# A nanobody against a SWIM-type domain protein

A tyrosine, with a broad ring for packing and a hydroxyl for hydrogen bonding, sits in a loop just beyond a short strand of the target, a SWIM-type domain-containing protein from Sulfolobaceae. Acidic loop residues and a lysine-bearing helix lie nearby. All structures and binding effects described here come from computation, and none has been measured.

Target sequence: MSSNQTNRLLLKARRVVKEGRFVSLTLNDALFRIFIYIGRNNDYILNLNFCSCSFYIFNVVLRGKYDFCYHVLGLKYALEKDQITKIELYADDFKEILTEIYAYGKSLKLRRILNKVES

Starting nanobody (VHH): EVQLVESGGGVVQPGGSLRLSCAASGFTFSESPMYWYRQAAGIERELIAAIFPSGSTDYVDSVKGRFTISRDNSENTMYLQMNSLRAEDTGLYYCARGQRVTIGGRSRPLPESWGQGTLVTVSS

Modelled complex:
């Protein structure tokens, strides 16, 4: 991965952190925790070593062209800057959100909760 | 169906004490954040106390040291012990259930379910 490719990913990662796209879903006072990137049309499950986005699967895993996607870089920055929306969920909501992301690529349940946060 | 039923309100003299109860059903009580809110006439409901599944509590400054929130998970009941009551404590007291959101190290509740309220009147 070239330094020019790295610089472009870093700039985009910084931009998406400012847009507030990183969410942590927790259960039982953080005994269970996952991270979600809130995209325009899709939600991605991720950590510092993995992302469910097509860029990561295609360009990192299959082709080996990149070391990471900008979502993973963005999560690193969001964690360092404490720029993560943390949501403690009831167990049933936690399961529903994960099921929606798995089945449909995004969770309307999660987006309704996030809309309550902004109001 | 979530149900929250407050009780224990009444009329009391300044400096007096009351204990409010919130009987809960229709959800896993022990795993839910629970809250007390109050509403004085003509103003919005305000959060006054919170209790979390971990047992940790939080209070607004105006009630710290006077009010104690607690829960009994075996009875699915939350309590608010109110001591040293003042005239400004007069209002409707609601129990509530909701998710907790933390942004930048600051937490706030997103209440989703409410009781009907119990009236507390502190009058001289």
């Amino acid at each position: 991965m070239s330094s020019n490719q790295t610089n472009r990913l870093l700039l985009k990662a910084r931009r998406v952190v400012k847009e507030g796209r990183f969410v942590s879903l927790t259960l039982n006072d953080a005994l269970f925790r996952i991270f979600i990137y809130i995209g325009r049309n899709n939600d991605y499950i991720l950590n510092l070593n993995f992302c469910s986005c097509s860029f990561y699967i295609f360009n990192v895993v299959l082709r080996g062209k990149y070391d990471f996607c900008y979502h993973v870089l963005g999560l690193k920055y969001a964690l360092e800057k404490d720029q993560i929306t943390k949501i403690e969920l009831y167990a049933d909501d936690f399961k529903e959100i994960l099921t929606e992301i798995y089945a449909y690529g995004k969770s309307l349940k999660l987006r309704r909760i996030l809309n309550k946060v902004e109001s | 169906e979530v149900q929250l039923v407050e009780s224990g309100g009444g009329v009391v003299q300044p400096g007096g004490s009351l204990r409010l109860s919130c009987a809960a059903s229709g959800f896993t009580f022990s795993e839910s954040p629970m809250y007390w809110y109050r509403q004085a006439a003509g103003i919005e409901r305000e959060l006054i106390a919170a209790i979390f599944p971990s047992g940790s509590t939080d209070y607004v400054d105006s009630v710290k040291g006077r009010f104690t929130i607690s829960r009994d998970n075996s009875e699915n009941t939350m309590y608010l012990q109110m001591n040293s009551l003042r005239a400004e404590d007069t209002g409707l007291y609601y129990c509530a259930r909701g998710q907790r959101v933390t942004i930048g190290g600051r937490s706030r509740p997103l209440p989703e379910s409410w009781g009907q309220g119990t009236l507390v009147t502190v009058s001289s």

Numbering runs sequentially along each chain, not by an antibody scheme. Target residues are always labelled as such, and all others belong to the nanobody, whose binding loops are CDR1, CDR2 and CDR3. Each candidate is made from the best design so far and compared with it.

## Along CDR3 and CDR2

Candidate 1 makes L110->F and E112->Y in CDR3. The starting design has no reliable placement on the target, so its residues have no assignable partners. The pair is expected to hurt. Even with the added aromatic surface, the placement stays uncertain.

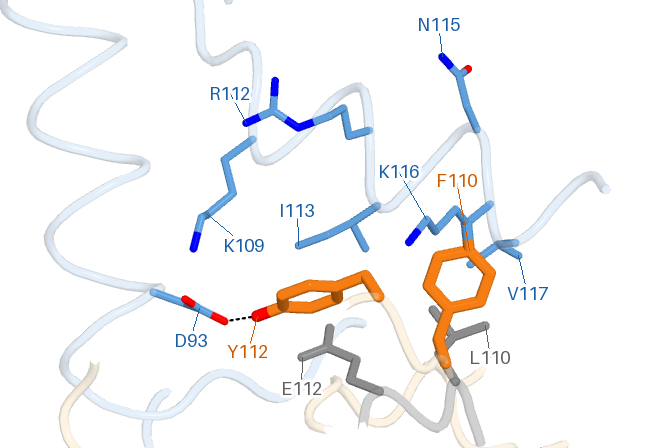
L110->F and E112->Y, with old side chains in gray, new ones in orange and target residues, including D93, I113 and V117, in blue. Dashes in these pictures mark polar contacts in a single prediction; the text counts only contacts that most of the models share.

Candidate 2 combines R100->H and L110->Q, again without known contacts to lose. It is predicted to bind more weakly. CDR3 gives up a positive charge and a hydrophobic side chain, but no dependable structure shows which matters.

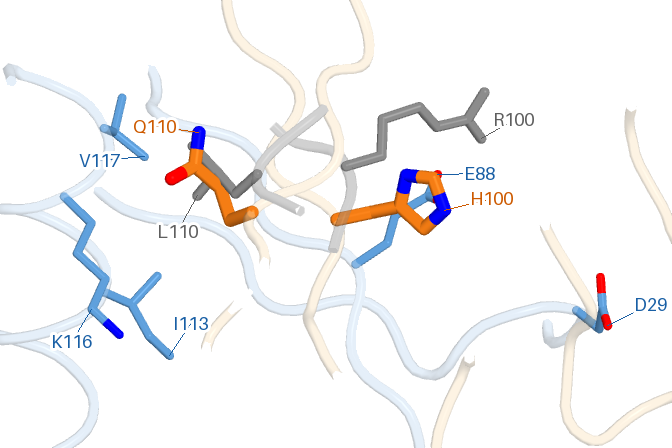
R100->H and L110->Q with target D29, E88 and V117.

In candidate 3, R97->M removes a charge at one end of CDR3 and E112->D shortens an acid at the other. Weaker binding is predicted. The nanobody still lacks a defined position, leaving the result unexplained.

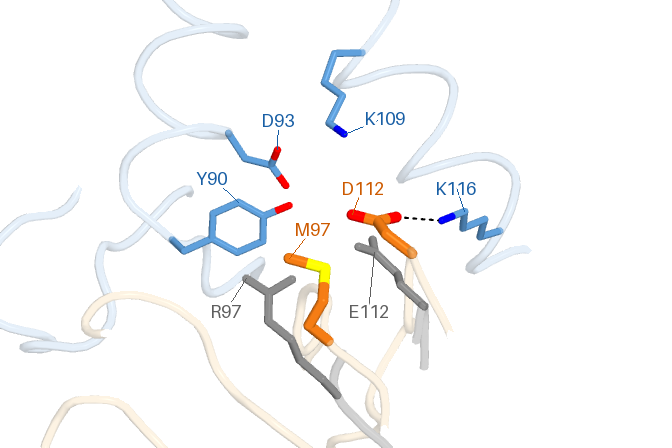
R97->M and E112->D with target Y90, D93 and K116.

Candidate 4 replaces CDR3 arginines through R100->G and R108->K. These mutations are expected to hurt. Glycine may make the loop floppier, though the complex is too uncertain to confirm this.

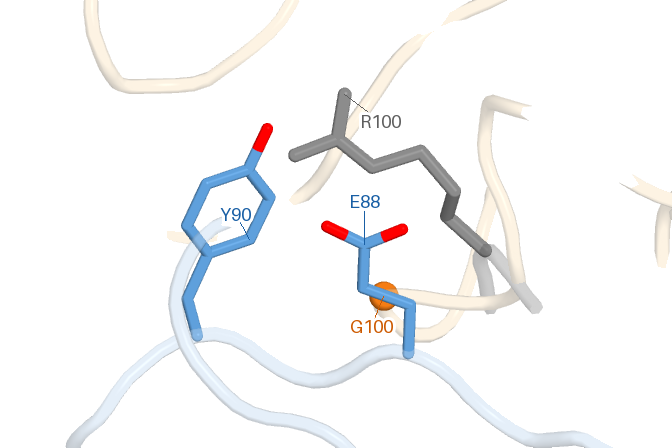
R100->G with target E88 and Y90, the old binder laid onto the new pose.

Candidate 5 pairs S54->V in CDR2 with L110->K in CDR3. It is predicted to bind more weakly and finds no settled orientation. Aromatic, polar and charged replacements for L110 have all lost, but always alongside another mutation. The starting design remains the best so far.

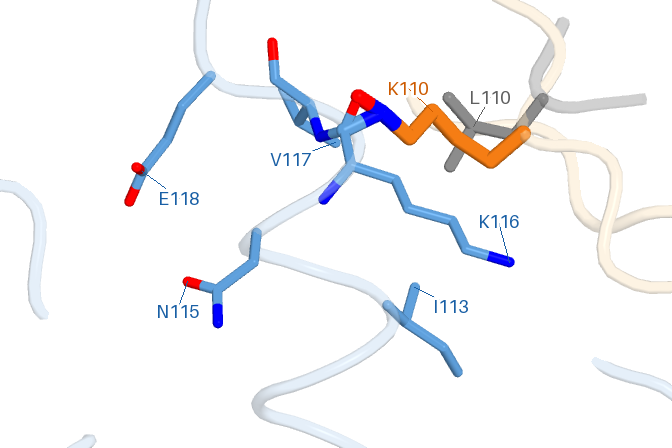
L110->K with target I113, K116, V117 and E118.

Candidate 6 makes Q99->R and G104->H, at CDR3 positions with no assignable contacts. It is predicted to bind more tightly, and both mutations are carried forward. A defined pose emerges, in which R99 lies against target Y90 and I113 and forms a salt bridge with target D93, while H104 only grazes target D82 and Q83. Arginine's long stem and charged tip plausibly suit this mixed surface, despite the like charges of target K109 and K116 nearby. Neither mutation is tested alone, so the credit belongs to the pair.

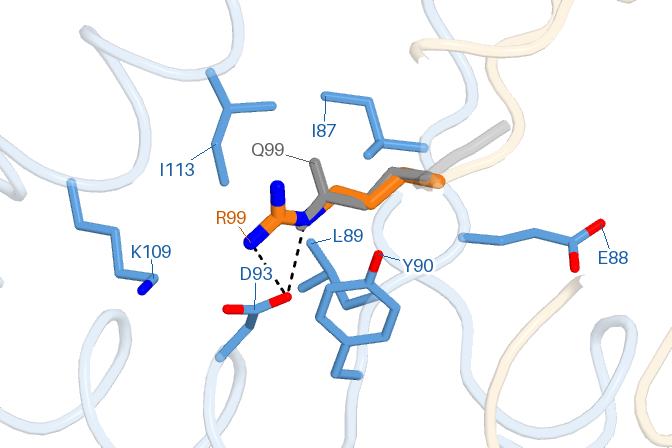
Q99->R with target Y90, D93, K109 and I113.

## Around target Y90

Candidate 7 changes CDR1 with F29->I and P33->Q. F29 has no consistent partner, while P33 rests on target Y90. The pair is expected to help, and this becomes the best design so far. I29 also makes no lasting contact, and Q33 lies against target E88. Elsewhere, I103 meets target T85 and E112 meets target Y90, as V101 leaves target I87. The benefit may therefore come from a reseating of CDR3.

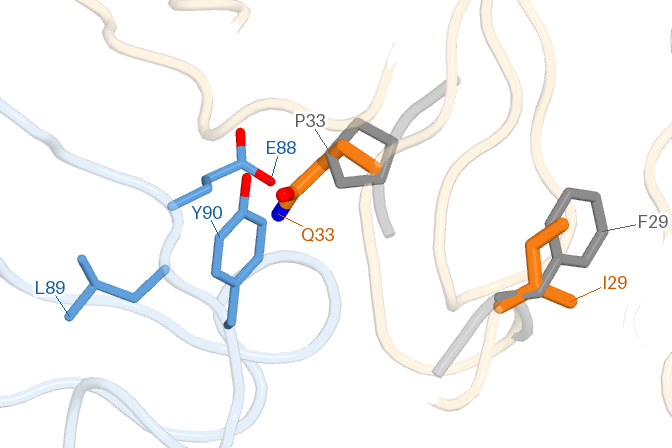
F29->I and P33->Q with target E88, L89 and Y90.

Candidate 8 introduces R97->Y and I103->Y, where R97 leans on target Y90 and I103 on target T85. It is predicted to bind much more weakly. The defined pose disappears, perhaps because rigid rings fit poorly where a flexible arginine and a compact isoleucine sit.

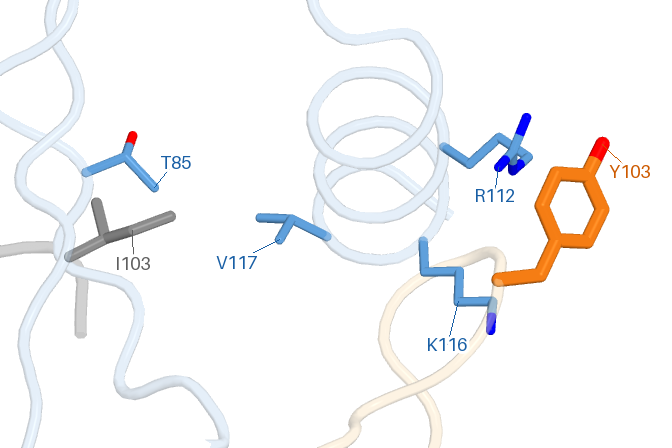
I103->Y, laid onto the earlier pose, with target T85, K116 and V117.

Candidate 9 couples P53->N, at a CDR2 proline that brushes target N28, with R97->Y beside target Y90. This is expected to hurt badly, and no reliable placement remains. Its recurrence casts suspicion on R97->Y, although losing proline's rigidity could also unsettle CDR2.

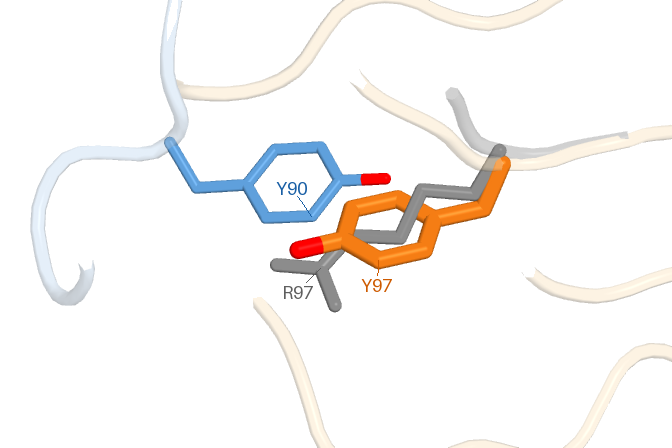
R97->Y, laid onto the earlier pose, with target Y90.

Candidate 10 carries S54->L and G98->N. S54 hydrogen-bonds to target D29, and the backbone of G98 to target Y90. Far weaker binding is predicted, with no clear pose. Leucine cannot replace serine's hydroxyl, and a side chain at position 98 may disturb a close backbone approach.

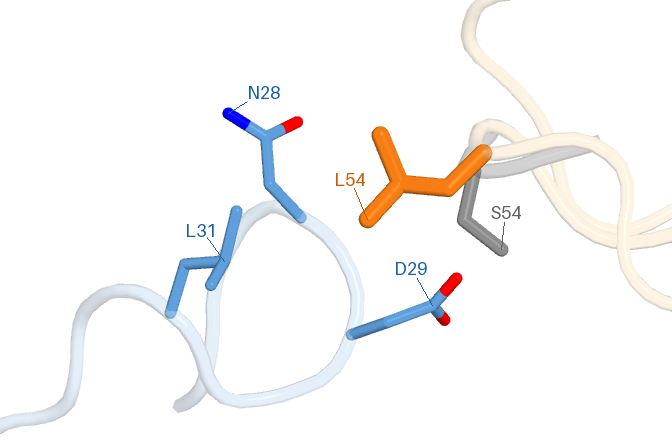
S54->L with target N28, D29 and L31.

Candidate 11 makes S32->Y and T102->W. S32 touches target Y90, while T102 sits against target K86 and hydrogen-bonds with it backbone to backbone. The mutations are expected to hurt greatly. The nanobody loses its defined position, which suggests that at least one site lacks room for a large ring.

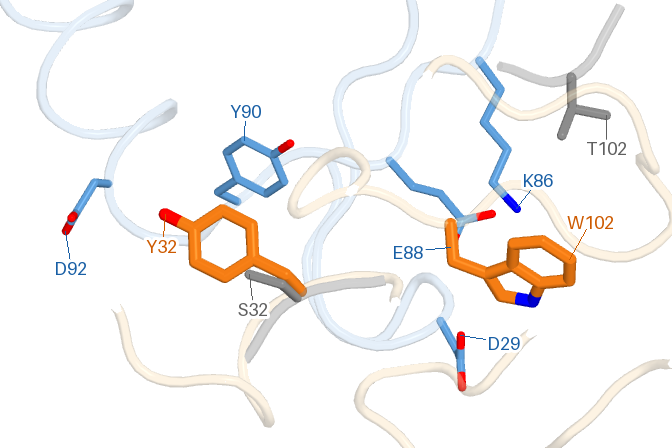
S32->Y and T102->W, laid onto the earlier pose, with target K86, E88 and Y90.

## The target's loops, strand and helix

Candidate 12 strips side chains with S54->G and H104->G. In the best design so far, S54 hydrogen-bonds to target D29 and H104 to the backbone of target D82. The candidate is predicted to bind far more weakly and cannot be placed reliably. Lost hydrogen bonds and looser loops are both plausible causes. R99 is still present, so it evidently cannot secure the pose alone.

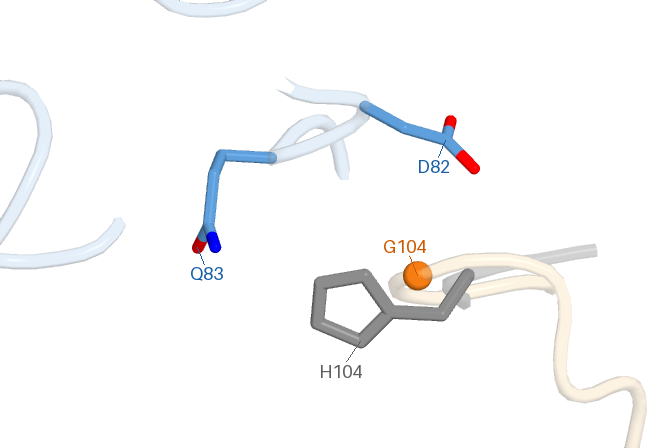
H104->G with target D82 and Q83.

Candidate 13 joins I103->Y to R108->N. I103 contacts target T85, and R108 hydrogen-bonds to the backbone of target V117. The combination is expected to hurt severely, and the pose becomes uncertain. Asparagine may be too short to reach the helix, or tyrosine too bulky at position 103, as candidate 8 also suggests.

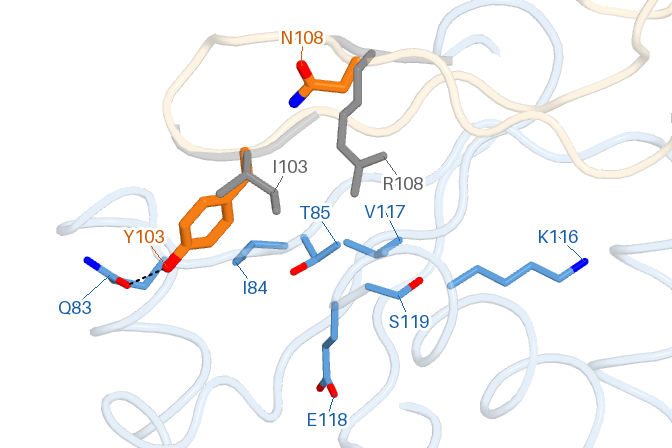
I103->Y and R108->N with target T85, K116 and V117.

Candidate 14 makes F52->Y and E112->D. F52 skims target D29, while E112 both presses against target Y90 and hydrogen-bonds to it. This design is predicted to bind much more tightly, and both mutations are kept. Y52 and D112 repeat their predecessors' contacts. Elsewhere, the R99 backbone gains a hydrogen bond to target Y90, and R100 loses a salt bridge with target D29.

The shorter acid may let CDR3 settle better around the target tyrosine, but the contacts do not readily explain so large a gain. E112->D also appears in the losing candidate 3, so any benefit from it may depend on its surroundings, and Y52 could be responsible instead.

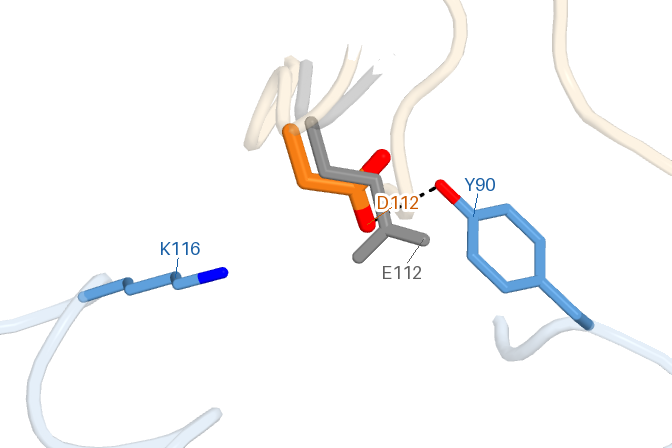
E112->D with target Y90 and K116.

Candidate 15 brings in G98->W and R108->M, at residues that hydrogen-bond to target Y90 and the backbone of target V117, respectively. Binding is predicted to be much weaker, with no dependable pose. Methionine lacks arginine's hydrogen-bond donors, and tryptophan probably crowds the space that glycine leaves open.

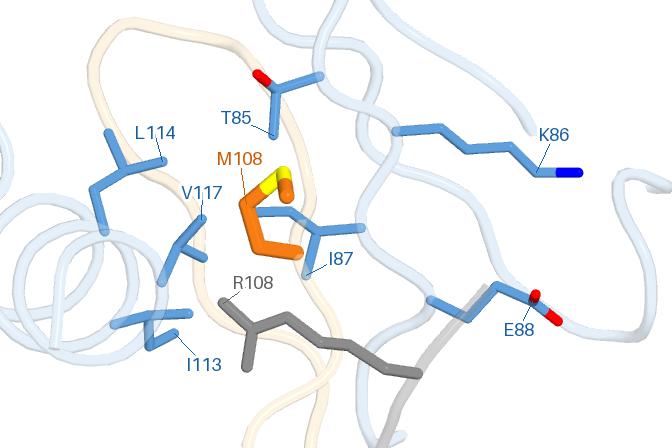
R108->M, laid onto the earlier pose, with target I87, I113 and V117.

Candidate 16 makes R100->E and L110->I. R100 engages target E88 through backbone pairing, packing and a salt bridge, and L110 rests on target V117. The pair is expected to hurt a great deal, and the placement is lost. Facing one glutamate with another likely turns attraction into repulsion. A need for positive charge would also fit the earlier histidine and glycine results, though isoleucine's different branching may contribute here.

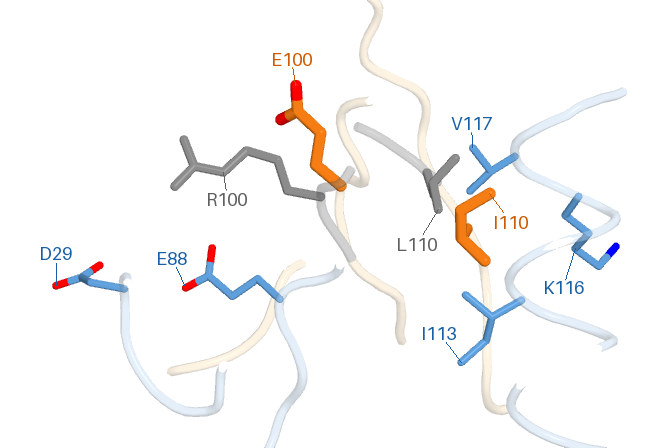
R100->E and L110->I with target D29, E88 and V117.

Candidate 17 combines Y52->L and G98->A. Y52 lightly touches target D29, and the G98 backbone bonds to target Y90. It is predicted to bind far more weakly, although a defined pose survives. L52 has no steady partner, while A98 keeps the backbone bond.

The hydrogen bonds from S54 to target D29 and from the R99 backbone to target Y90 disappear, as does L110's contact with target V117, and D112 comes close to the like charge of target D93. A new Q33 backbone bond to target Y90 and renewed V101 packing against target I87 apparently do not compensate. Either the added methyl or the missing ring may shift the loops.

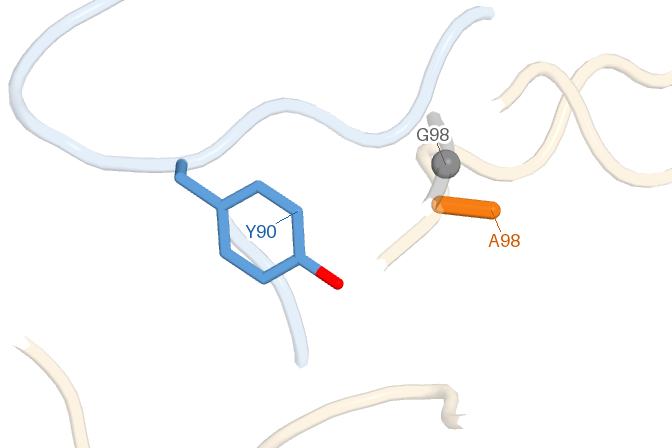
G98->A with target Y90.

## The whole interface

The best design overall is candidate 14, carrying F29->I, P33->Q, F52->Y, Q99->R, G104->H and E112->D. It is predicted to bind much more tightly than the start, with moderate confidence in the modelled interface.

Final sequence: EVQLVESGGGVVQPGGSLRLSCAASGFTISESQMYWYRQAAGIERELIAAIYPSGSTDYVDSVKGRFTISRDNSENTMYLQMNSLRAEDTGLYYCARGRRVTIHGRSRPLPDSWGQGTLVTVSS

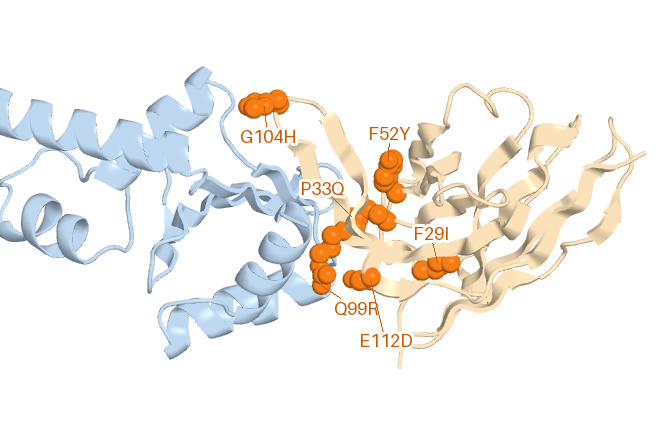
The final complex, with the target pale blue, the nanobody pale orange and side chains that differ from the start as orange spheres.

The predictions favor a binder that surrounds target Y90 with a small S32, a flexible R97, a glycine at 98, a long R99 that also reaches target D93, and a short acid at 112. Along the target strand, they favor backbone pairing from a positive R100 to target E88 and from a compact T102 to target K86, with aliphatic I103 against target T85. Hydrophobic V101 and L110 cover target V117, whose backbone accepts a hydrogen bond from the long R108. At the edges, S54 and H104 supply hydrogen bonds to target D29 and D82, and tyrosine is the preferred residue so far at 52.

The predictions argue against large rings at 32, 97, 102 and 103, side chains at 98, an acid at 100, replacing L110, and removing the hydrogen-bonding groups at 54, 104 and 108. Because every candidate changes a pair of residues, each single-position preference remains an inference.